# Nanobody replacements against a GCN5-related N-acetyltransferase

A tryptophan, with its broad, flat indole ring, sat in a loop at the modelled site on the GCN5-related N-acetyltransferase of Thermanaerovibrio acidaminovorans. This protein was the target for a nanobody, and each trial made replacements in the best design so far. Structures and changes in binding alike came from computer prediction, and none was measured.

Target sequence: MLSVKFKLLSPDDVGPDYVAWMNDPDVTRYLECRFRSYTEEDLRGFVRAMVDSGNNFLFGIYDGEKHVGNIKIGNVDWKHRYGDLGLVIGLKEYWGRGVATKAIDYCCSYAKCELGLRKLFAGIYDGNVGSLRAFLKCGFSKAGVLKEHRICGGTYVDELIVERLL

Starting nanobody: QVQLVESGGGSVQAGGSLRLSCAASGYTGEMVVTAWFRQAPGKGDERVAVILMRSGYTNYADSVKGRFTISQDNAKNTVYLQMNSLKPEDTALYYCASVFRKSDGKTPLNWGQGTQVTVSS

Predicted structure:
């Protein structure tokens, strides 16, 4: 059974694995970032922007020293006390091994206990069945569908919205 | 029931300073997160600053960066907003909101009533 750990990223945590999986089209298939390539400097800048935003909490997912993915509590609204989740499991050998479920559970606990949030959402591209399954296992439920909201594979696909009260 | 009481508001000339306090009364639990908001007449609410009480992480709205500082005194269950180099556009009702962790693990949200800050030119 995998034991993964979570750490709020700083720019100094950007390493070659993170750069590699953000430039891998199989990894970024269901992510908005898939339309460009990224240097280490680009990703350090992104991480710095997340730290400085006050509304985005970007965690690295680690198996020992290995940086296997990221999960972000994003777009936090401090008045209404909600945020969204987005994640990437960057190392393919970790797919289908429960990492996403553990990451989502961790962020739900962090959002409630450290950020004082009462609700999280996620948007999931239609066809991303692994992501949907992970969120449902973590107590999220279907909230709605944004019709033809994203381009994926040369066509417009629906985006399923899931949510959880914490 | 927790009550949050803001203090330190008032009138000040442009360029001046004020220090606002957000103090919890009637409660012995742990503050988790505190934010300061402001509402100017005819405008929506703006989140001015936020502090995560355990980590000490802080963040500010762009309009106040470099001029305002949020800080905490854990022993007193109090959060401060130091406001320097005040401008007339900082005129607003300032209010705090805090999430507390109770002994039963619940994390209720509490709002203060607000304190008026008026900056004259």
């Amino acid at each position: 059974m995998l034991s993964v750990k979570f750490k709020l990223l700083s720019p100094d945590d950007v390493g070659p694995d993170y750069v590699a999986w953000m430039n891998d089209p199989d990894v970024t298939r269901y992510l908005e970032c898939r339309f460009r390539s990224y240097t280490e400097e680009d990703l350090r800048g992104f991480v710095r922007a997340m730290v400085d935003s006050g509304n985005n909490f970007l965690f690295g997912i680690y198996d020992g020293e290995k940086h296997v993915g990221n999960i972000k509590i994003g777009n936090v609204d401090w008045k209404h006390r909600y945020g969204d989740l987005g994640l990437v499991i960057g190392l393919k050998e970790y797919w289908g091994r429960g990492v996403a479920t553990k990451a989502i559970d961790y962020c739900c606990s962090y959002a409630k206990c450290e950020l004082g949030l009462r609700k999280l959402f996620a948007g999931i591209y239609d066809g991303n069945v692994g992501s949907l399954r992970a969120f449902l296992k973590c107590g999220f439920s279907k909230a709605g569908v944004l019709k033809e909201h994203r381009i994926c594979g040369g066509t417009y696909v629906d985006e399923l919205i899931v949510e959880r009260l914490l | 029931q927790v009550q949050l009481v803001e203090s330190g508001g008032g009138s000040v000339q442009a360029g001046g300073s004020l220090r606002l306090s957000c103090a919890a009364s009637g409660y012995t639990g742990e503050m988790v997160v505190t934010a300061w908001f402001r509402q100017a007449p005819g405008k929506g609410d703006e989140r001015v600053a936020v502090i995560l009480m355990r980590s000490g992480y802080t963040n500010y709205a762009d309009s106040v960066k470099g001029r305002f500082t949020i800080s905490q005194d854990n022993a007193k269950n109090t959060v401060y907003l130091q406001m320097n180099s005040l401008k007339p556009e900082d005129t607003a009702l300032y209010y705090c909101a805090s999430v507390f962790r109770k002994s039963d693990g619940k994390t209720p949200l509490n709002w203060g009533q607000g304190t008026q800050v008026t900056v004259s030119s």

Residues were numbered sequentially along each chain, without an antibody numbering scheme. Every replacement was in the binder.

## The three CDR loops

Trial 1 changed V to I at position 33, in CDR1. The starting nanobody could not be placed reliably on the target, so none of its residues had known partners. The variant was predicted to bind worse and was dropped. Its placement was also uncertain, leaving the cost of the extra carbon unexplained.

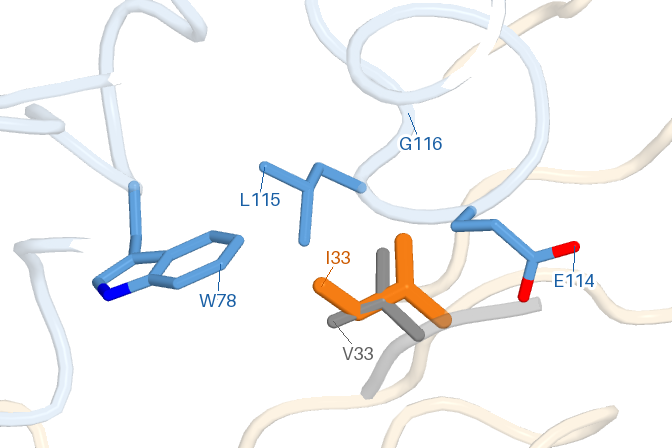
V to I at position 33, with the old side chain gray, the new one orange and target W78, E114, L115 and G116 blue. These views use one predicted model apiece and draw its polar contacts as dashes; the description keeps to bonds found in a majority of the models.

Trial 2 made the same small enlargement in CDR3, V to I at position 99, where the valine's partners were unknown. This replacement was predicted to be harmful and was not kept. No dependable contacts emerged to say why.

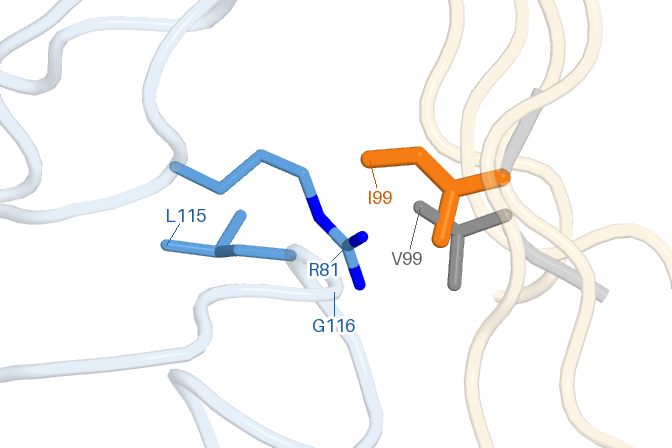
V to I at position 99, with target R81, L115 and G116.

Trial 3 returned to the CDR1 valine with V to H at position 33, exchanging a branched hydrocarbon for a polar ring. The replacement was predicted to be harmless, but it brought no gain and the starting design stayed. The geometry of the complex remained unsettled.

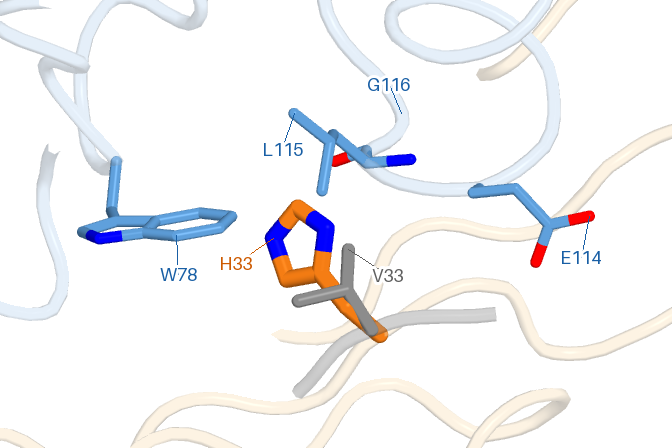
V to H at position 33, with target W78, E114, L115 and G116.

In trial 4, L to A at position 52 cut a CDR2 leucine, also without assigned partners, down to a methyl group. Binding was predicted to be worse, and leucine was retained. Lost hydrophobic surface was a possible cause, although the structure was too uncertain to show it.

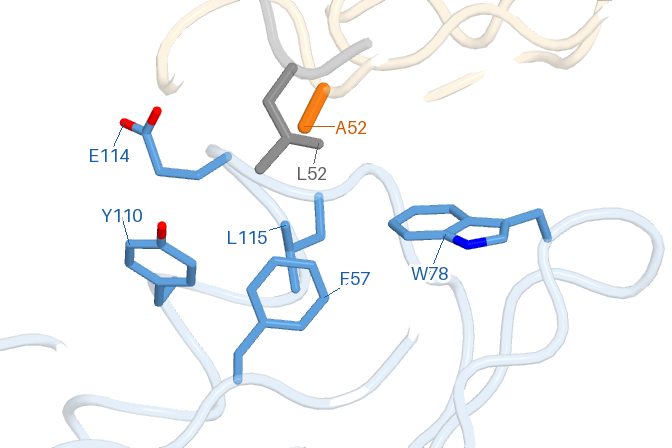
L to A at position 52, with target F57, W78, Y110, E114 and L115.

Trial 5 combined V to A at position 32 with L to D at position 52, shrinking one nonpolar side chain and making another acidic. The pair was predicted to be harmful and was discarded. With two simultaneous replacements and no trustworthy placement, the loss could not be divided between them.

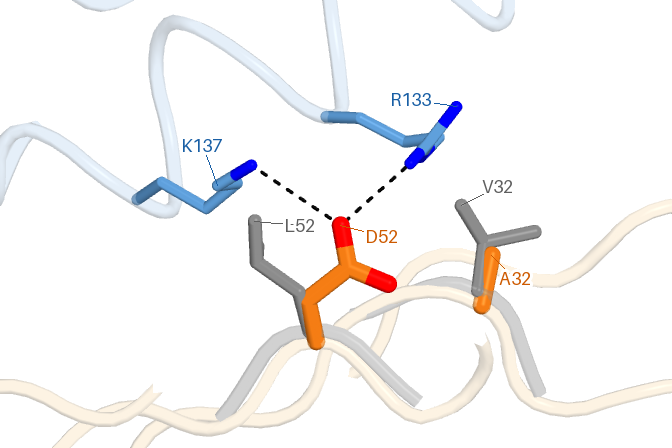
L to D at position 52 and V to A at position 32, with the old binder superimposed on the new pose and target R133 and K137 drawn.

Trial 6 changed N to Y at position 59, putting a large phenol in place of a small CDR2 amide whose contacts were unknown. The variant was predicted to bind worse, so asparagine stayed. Again the modelled complex was too doubtful to supply a reason.

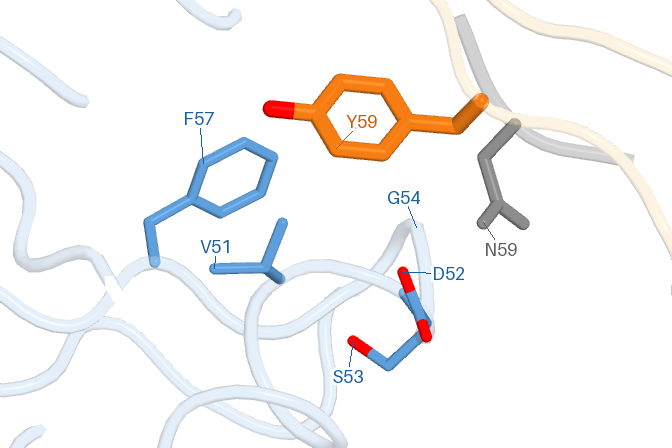
N to Y at position 59, with target V51, D52, S53, G54 and F57.

## The end of CDR3

Trial 7 introduced a negative charge with L to D at position 109, where leucine had no established partner. This variant was predicted to bind far better and became the best design so far. The nanobody now took up a credible position, with its D109 lying against target R81 and forming a salt bridge to it. Pairing a carboxylate with the positive guanidinium group of arginine probably helped to fix the binder in one orientation.

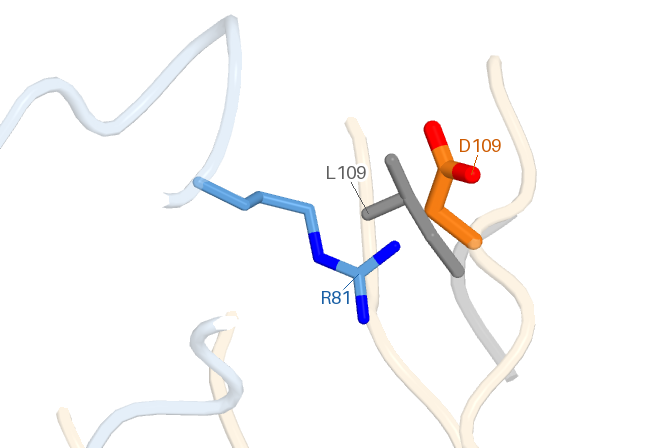
L to D at position 109, with target R81.

## Around target W78, E114 and L115

Trial 8 changed V to T at position 33, where the valine rested against target W78. Predicted binding was about the same, and valine was kept. The threonine lay against target L115 instead. Because threonine has nearly the shape of valine, it could plausibly fill the same space despite its hydroxyl group.

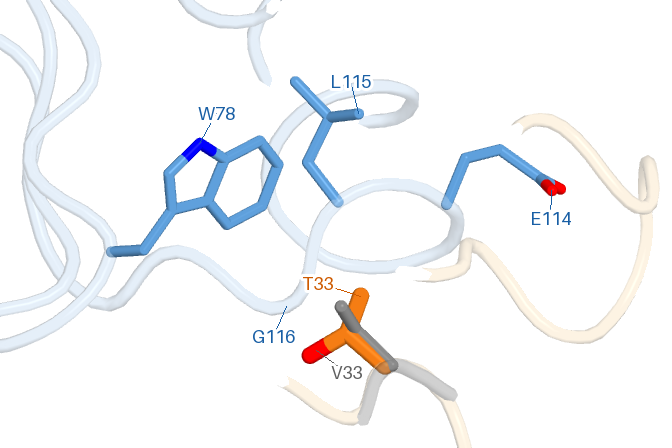
V to T at position 33, with target W78, E114, L115 and G116.

Trial 9 changed its neighbor, V to D at position 32, where the valine touched target E114. The replacement was predicted to be very harmful and was rejected. The binder no longer had a dependable placement. A likely reason was repulsion between the new carboxylate and the target's glutamate, together with the loss of a nonpolar contact.

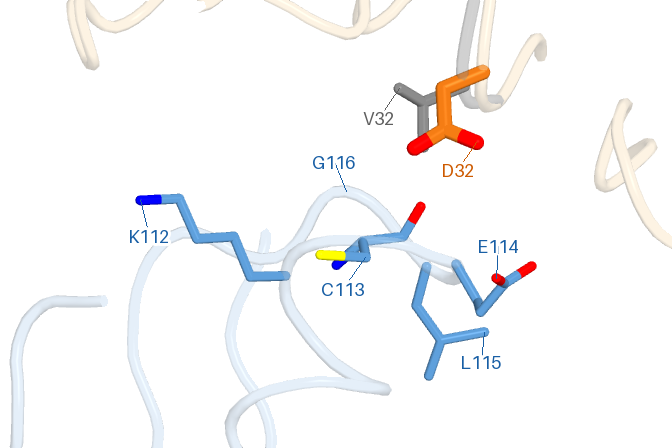
V to D at position 32, superimposed on the earlier design's pose, with target K112, C113, E114, L115 and G116.

Trial 10 tested L to F at position 52. The leucine nestled among target F57, W78 and L115, a cluster of hydrophobic side chains. Far worse binding was predicted, and leucine stayed. No reliable contacts could be read for the phenylalanine. It is hydrophobic too, so the trouble probably lay in shape: a rigid, flat ring may not have fitted the space that leucine occupied.

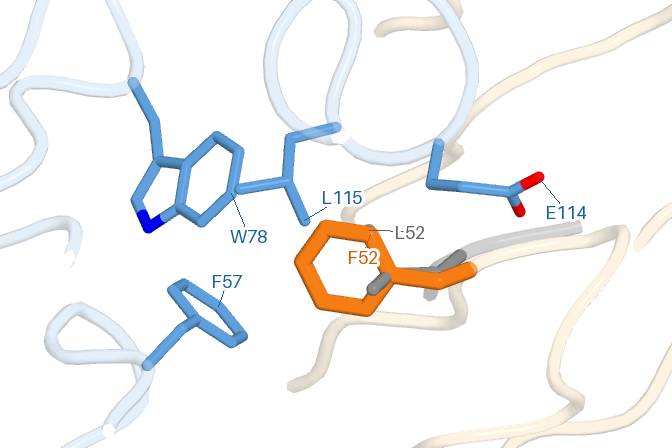
L to F at position 52, with target F57, W78, E114 and L115.

## CDR2 and the contacts with target R81

Trial 11 paired N to Q at position 59 with D to A at position 109. The asparagine had touched target G54 and hydrogen-bonded to the backbone of target D52, while the aspartate held the salt bridge to target R81. Together the replacements were predicted to be harmful, and neither was carried forward.

The glutamine still touched target G54 and hydrogen-bonded to the backbones of target V51 and G54. The alanine met target R81 but could not pair with its charge. Elsewhere, binder K65 gained a hydrogen bond to the backbone of target D52, binder V99 reached target G116, and binder L52 lost target F57. The missing salt bridge was a plausible cause, but this trial did not isolate it.

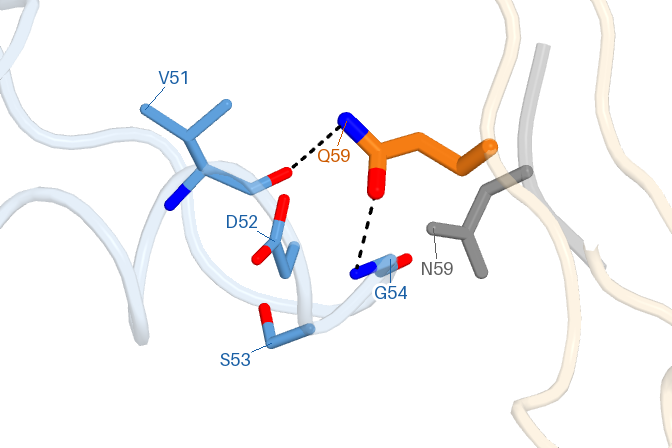
N to Q at position 59, with target V51, D52, S53 and G54.

In trial 12, L to Y at position 52 replaced the leucine that contacted target F57, W78 and L115. The variant was predicted to bind far worse and was set aside. Its position on the target became uncertain, as with phenylalanine, which strengthened the inference that an aromatic ring fitted poorly here.

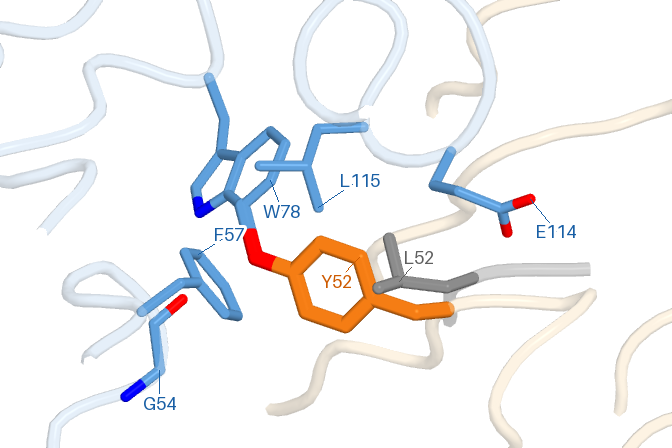
L to Y at position 52, with target G54, F57, W78, E114 and L115.

Trial 13 changed R to L at position 54, where the arginine lay along target E114 and formed a salt bridge with it. The replacement was predicted to be harmless, though without a gain it was not adopted. Leucine kept contact with target E114 while giving up the charge pair. That salt bridge therefore seemed to add little, perhaps because water competed for both charges.

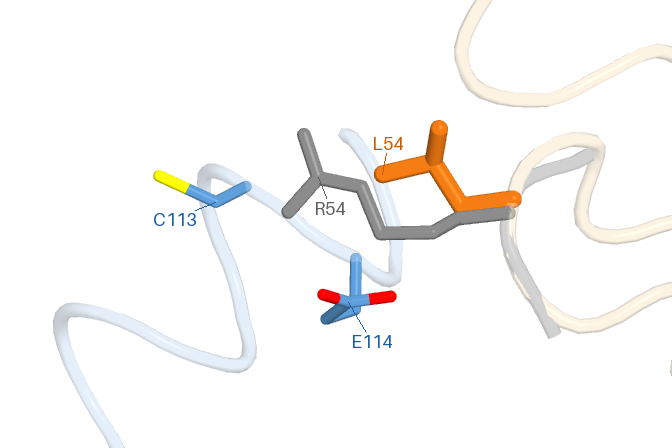
R to L at position 54, with target C113 and E114.

Trial 14 changed V to Q at position 99, where the valine sat against target R81. Binding was predicted to be far worse, and valine remained. The variant could not be placed with confidence. Since isoleucine had also been unfavorable in the starting design, the position may have had little room for anything longer than valine, whether polar or not.

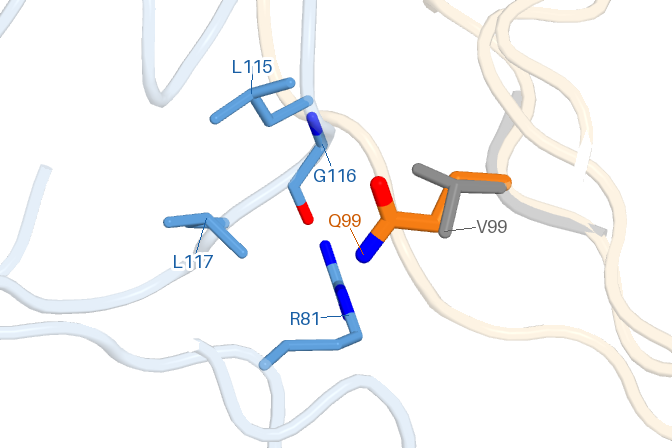
V to Q at position 99, superimposed on the earlier design's pose, with target R81, L115, G116 and L117.

Trial 15 combined V to I at position 50 with L to N at position 52. Both original residues touched target W78, and the leucine also met target F57 and L115. The combination was predicted to be very harmful and was dropped. It left no reliable interface to inspect. A polar amide would be expected to suit that hydrophobic cluster poorly, but the added bulk at position 50 could also have contributed.

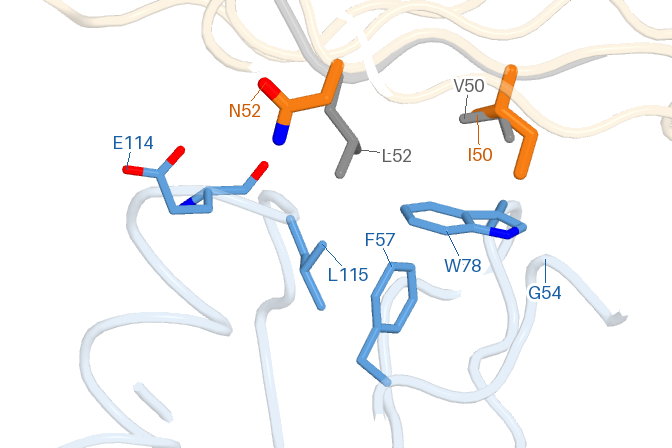
L to N at position 52 and V to I at position 50, superimposed on the earlier design's pose, with target G54, F57, W78, E114 and L115.

## The face formed by CDR1 and CDR2

Trial 16 changed V to I at position 32, lengthening the side chain that touched target E114. The replacement was predicted to be helpful, and it joined D109 in the best design so far. Isoleucine kept the contact with target E114. Binder V99 now reached target G116 and binder T107 reached target K112, while binder L52 lost target F57 and binder R54 kept only its salt bridge to target E114. The larger nonpolar side chain may have shifted how the binder sat, since it found no new partner of its own.

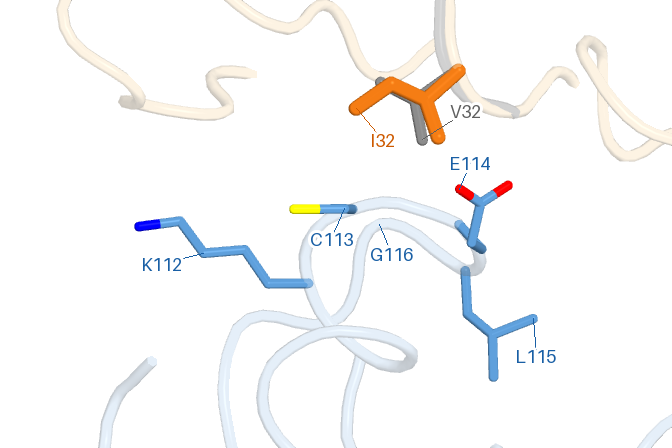
V to I at position 32, with target K112, C113, E114, L115 and G116.

Trial 17 enlarged two side chains, with V to I at position 33 and V to F at position 50. Both valines lay against target W78, and binder V33 by then also touched target L115. The variant was predicted to bind far worse, so both valines stayed. Its placement was unreliable. Crowding around the tryptophan was a reasonable guess, but neither replacement could be singled out: isoleucine at position 33 had been unfavorable alone in the starting design, whereas histidine had been tolerated.

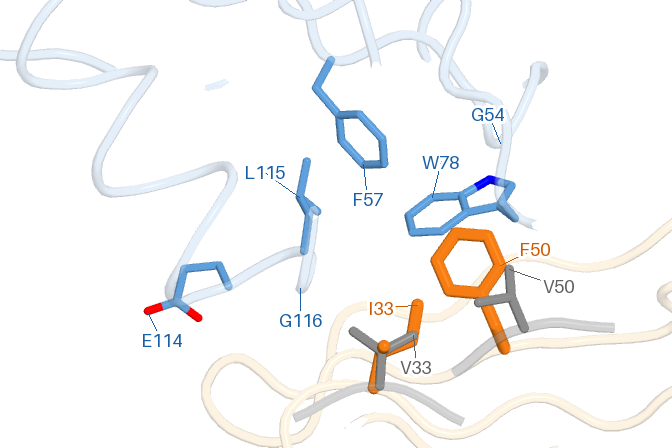
V to I at position 33 and V to F at position 50, with target G54, F57, W78, E114, L115 and G116.

Trial 18 combined R to I at position 54 with N to F at position 59. The arginine had formed a salt bridge with target E114, and the asparagine had touched target G54 and hydrogen-bonded to the backbone of target D52. Better binding was predicted, and both replacements were kept.

The isoleucine only grazed target C113 and E114, while the phenylalanine lay against target G54 and F57. Packing was lost between binder I32 and target E114, binder V99 and target G116, and binder R101 and target C113. The new aromatic contact may have outweighed those losses, but neither replacement was tested alone. Tyrosine at position 59 had been unfavorable in the starting design, so any benefit from a ring might have depended on the other replacements or on the absence of a hydroxyl.

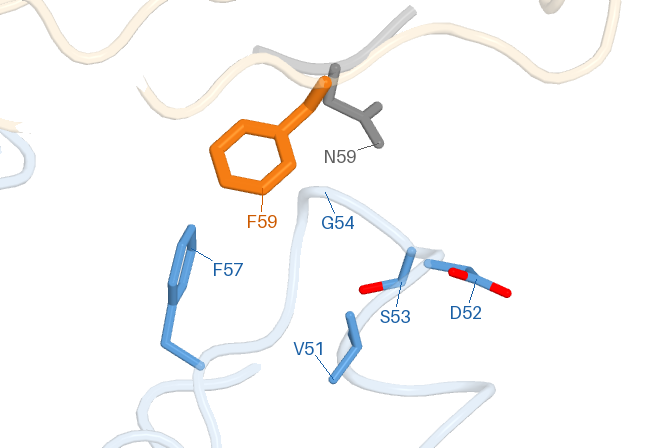
N to F at position 59, with target V51, D52, S53, G54 and F57.

## The whole interface

The best design overall came from trial 18 and differed from the start by I32, I54, F59 and D109. It was predicted to bind far better than the starting nanobody, although confidence in its modelled interface was only moderate.

Final nanobody: QVQLVESGGGSVQAGGSLRLSCAASGYTGEMIVTAWFRQAPGKGDERVAVILMISGYTFYADSVKGRFTISQDNAKNTVYLQMNSLKPEDTALYYCASVFRKSDGKTPDNWGQGTQVTVSS

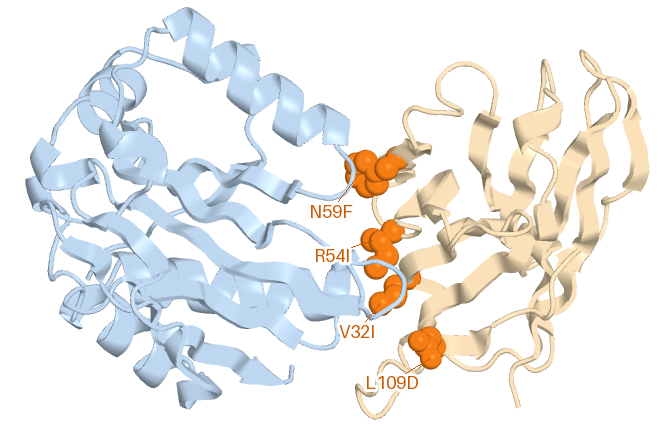
The whole final complex, with the target pale blue, the binder pale orange and the side chains that differ from the start as orange spheres.

The predictions favored a compact aliphatic center, with binder V33, V50 and L52 against target W78, and the first and last of these also against target L115. Every variant that gave up leucine at position 52 fared worse, while position 33 tolerated threonine. The framework surrounded this center. Binder F37 and R47 touched target W78, and that arginine also hydrogen-bonded to target N55. Binder F37, W111 and D45 met target K79, the aspartate through a salt bridge.

Opposite target R81, the predictions favored an acidic side chain at position 109, the clearest single gain, and a small valine at position 99. Further hydrogen bonds ran from the backbone of binder T107 to target R81, and from binder K65 and R101 to the backbones of target D52 and C113, respectively. Isoleucine was preferred at position 32, and phenylalanine at position 59 was favored together with isoleucine at position 54, where a positive charge appeared dispensable.

The predictions argued against an acid at position 32 beside target E114, against aromatic, polar or shortened side chains at position 52, against longer side chains at position 99, and against enlarging positions 33 and 50 together over target W78.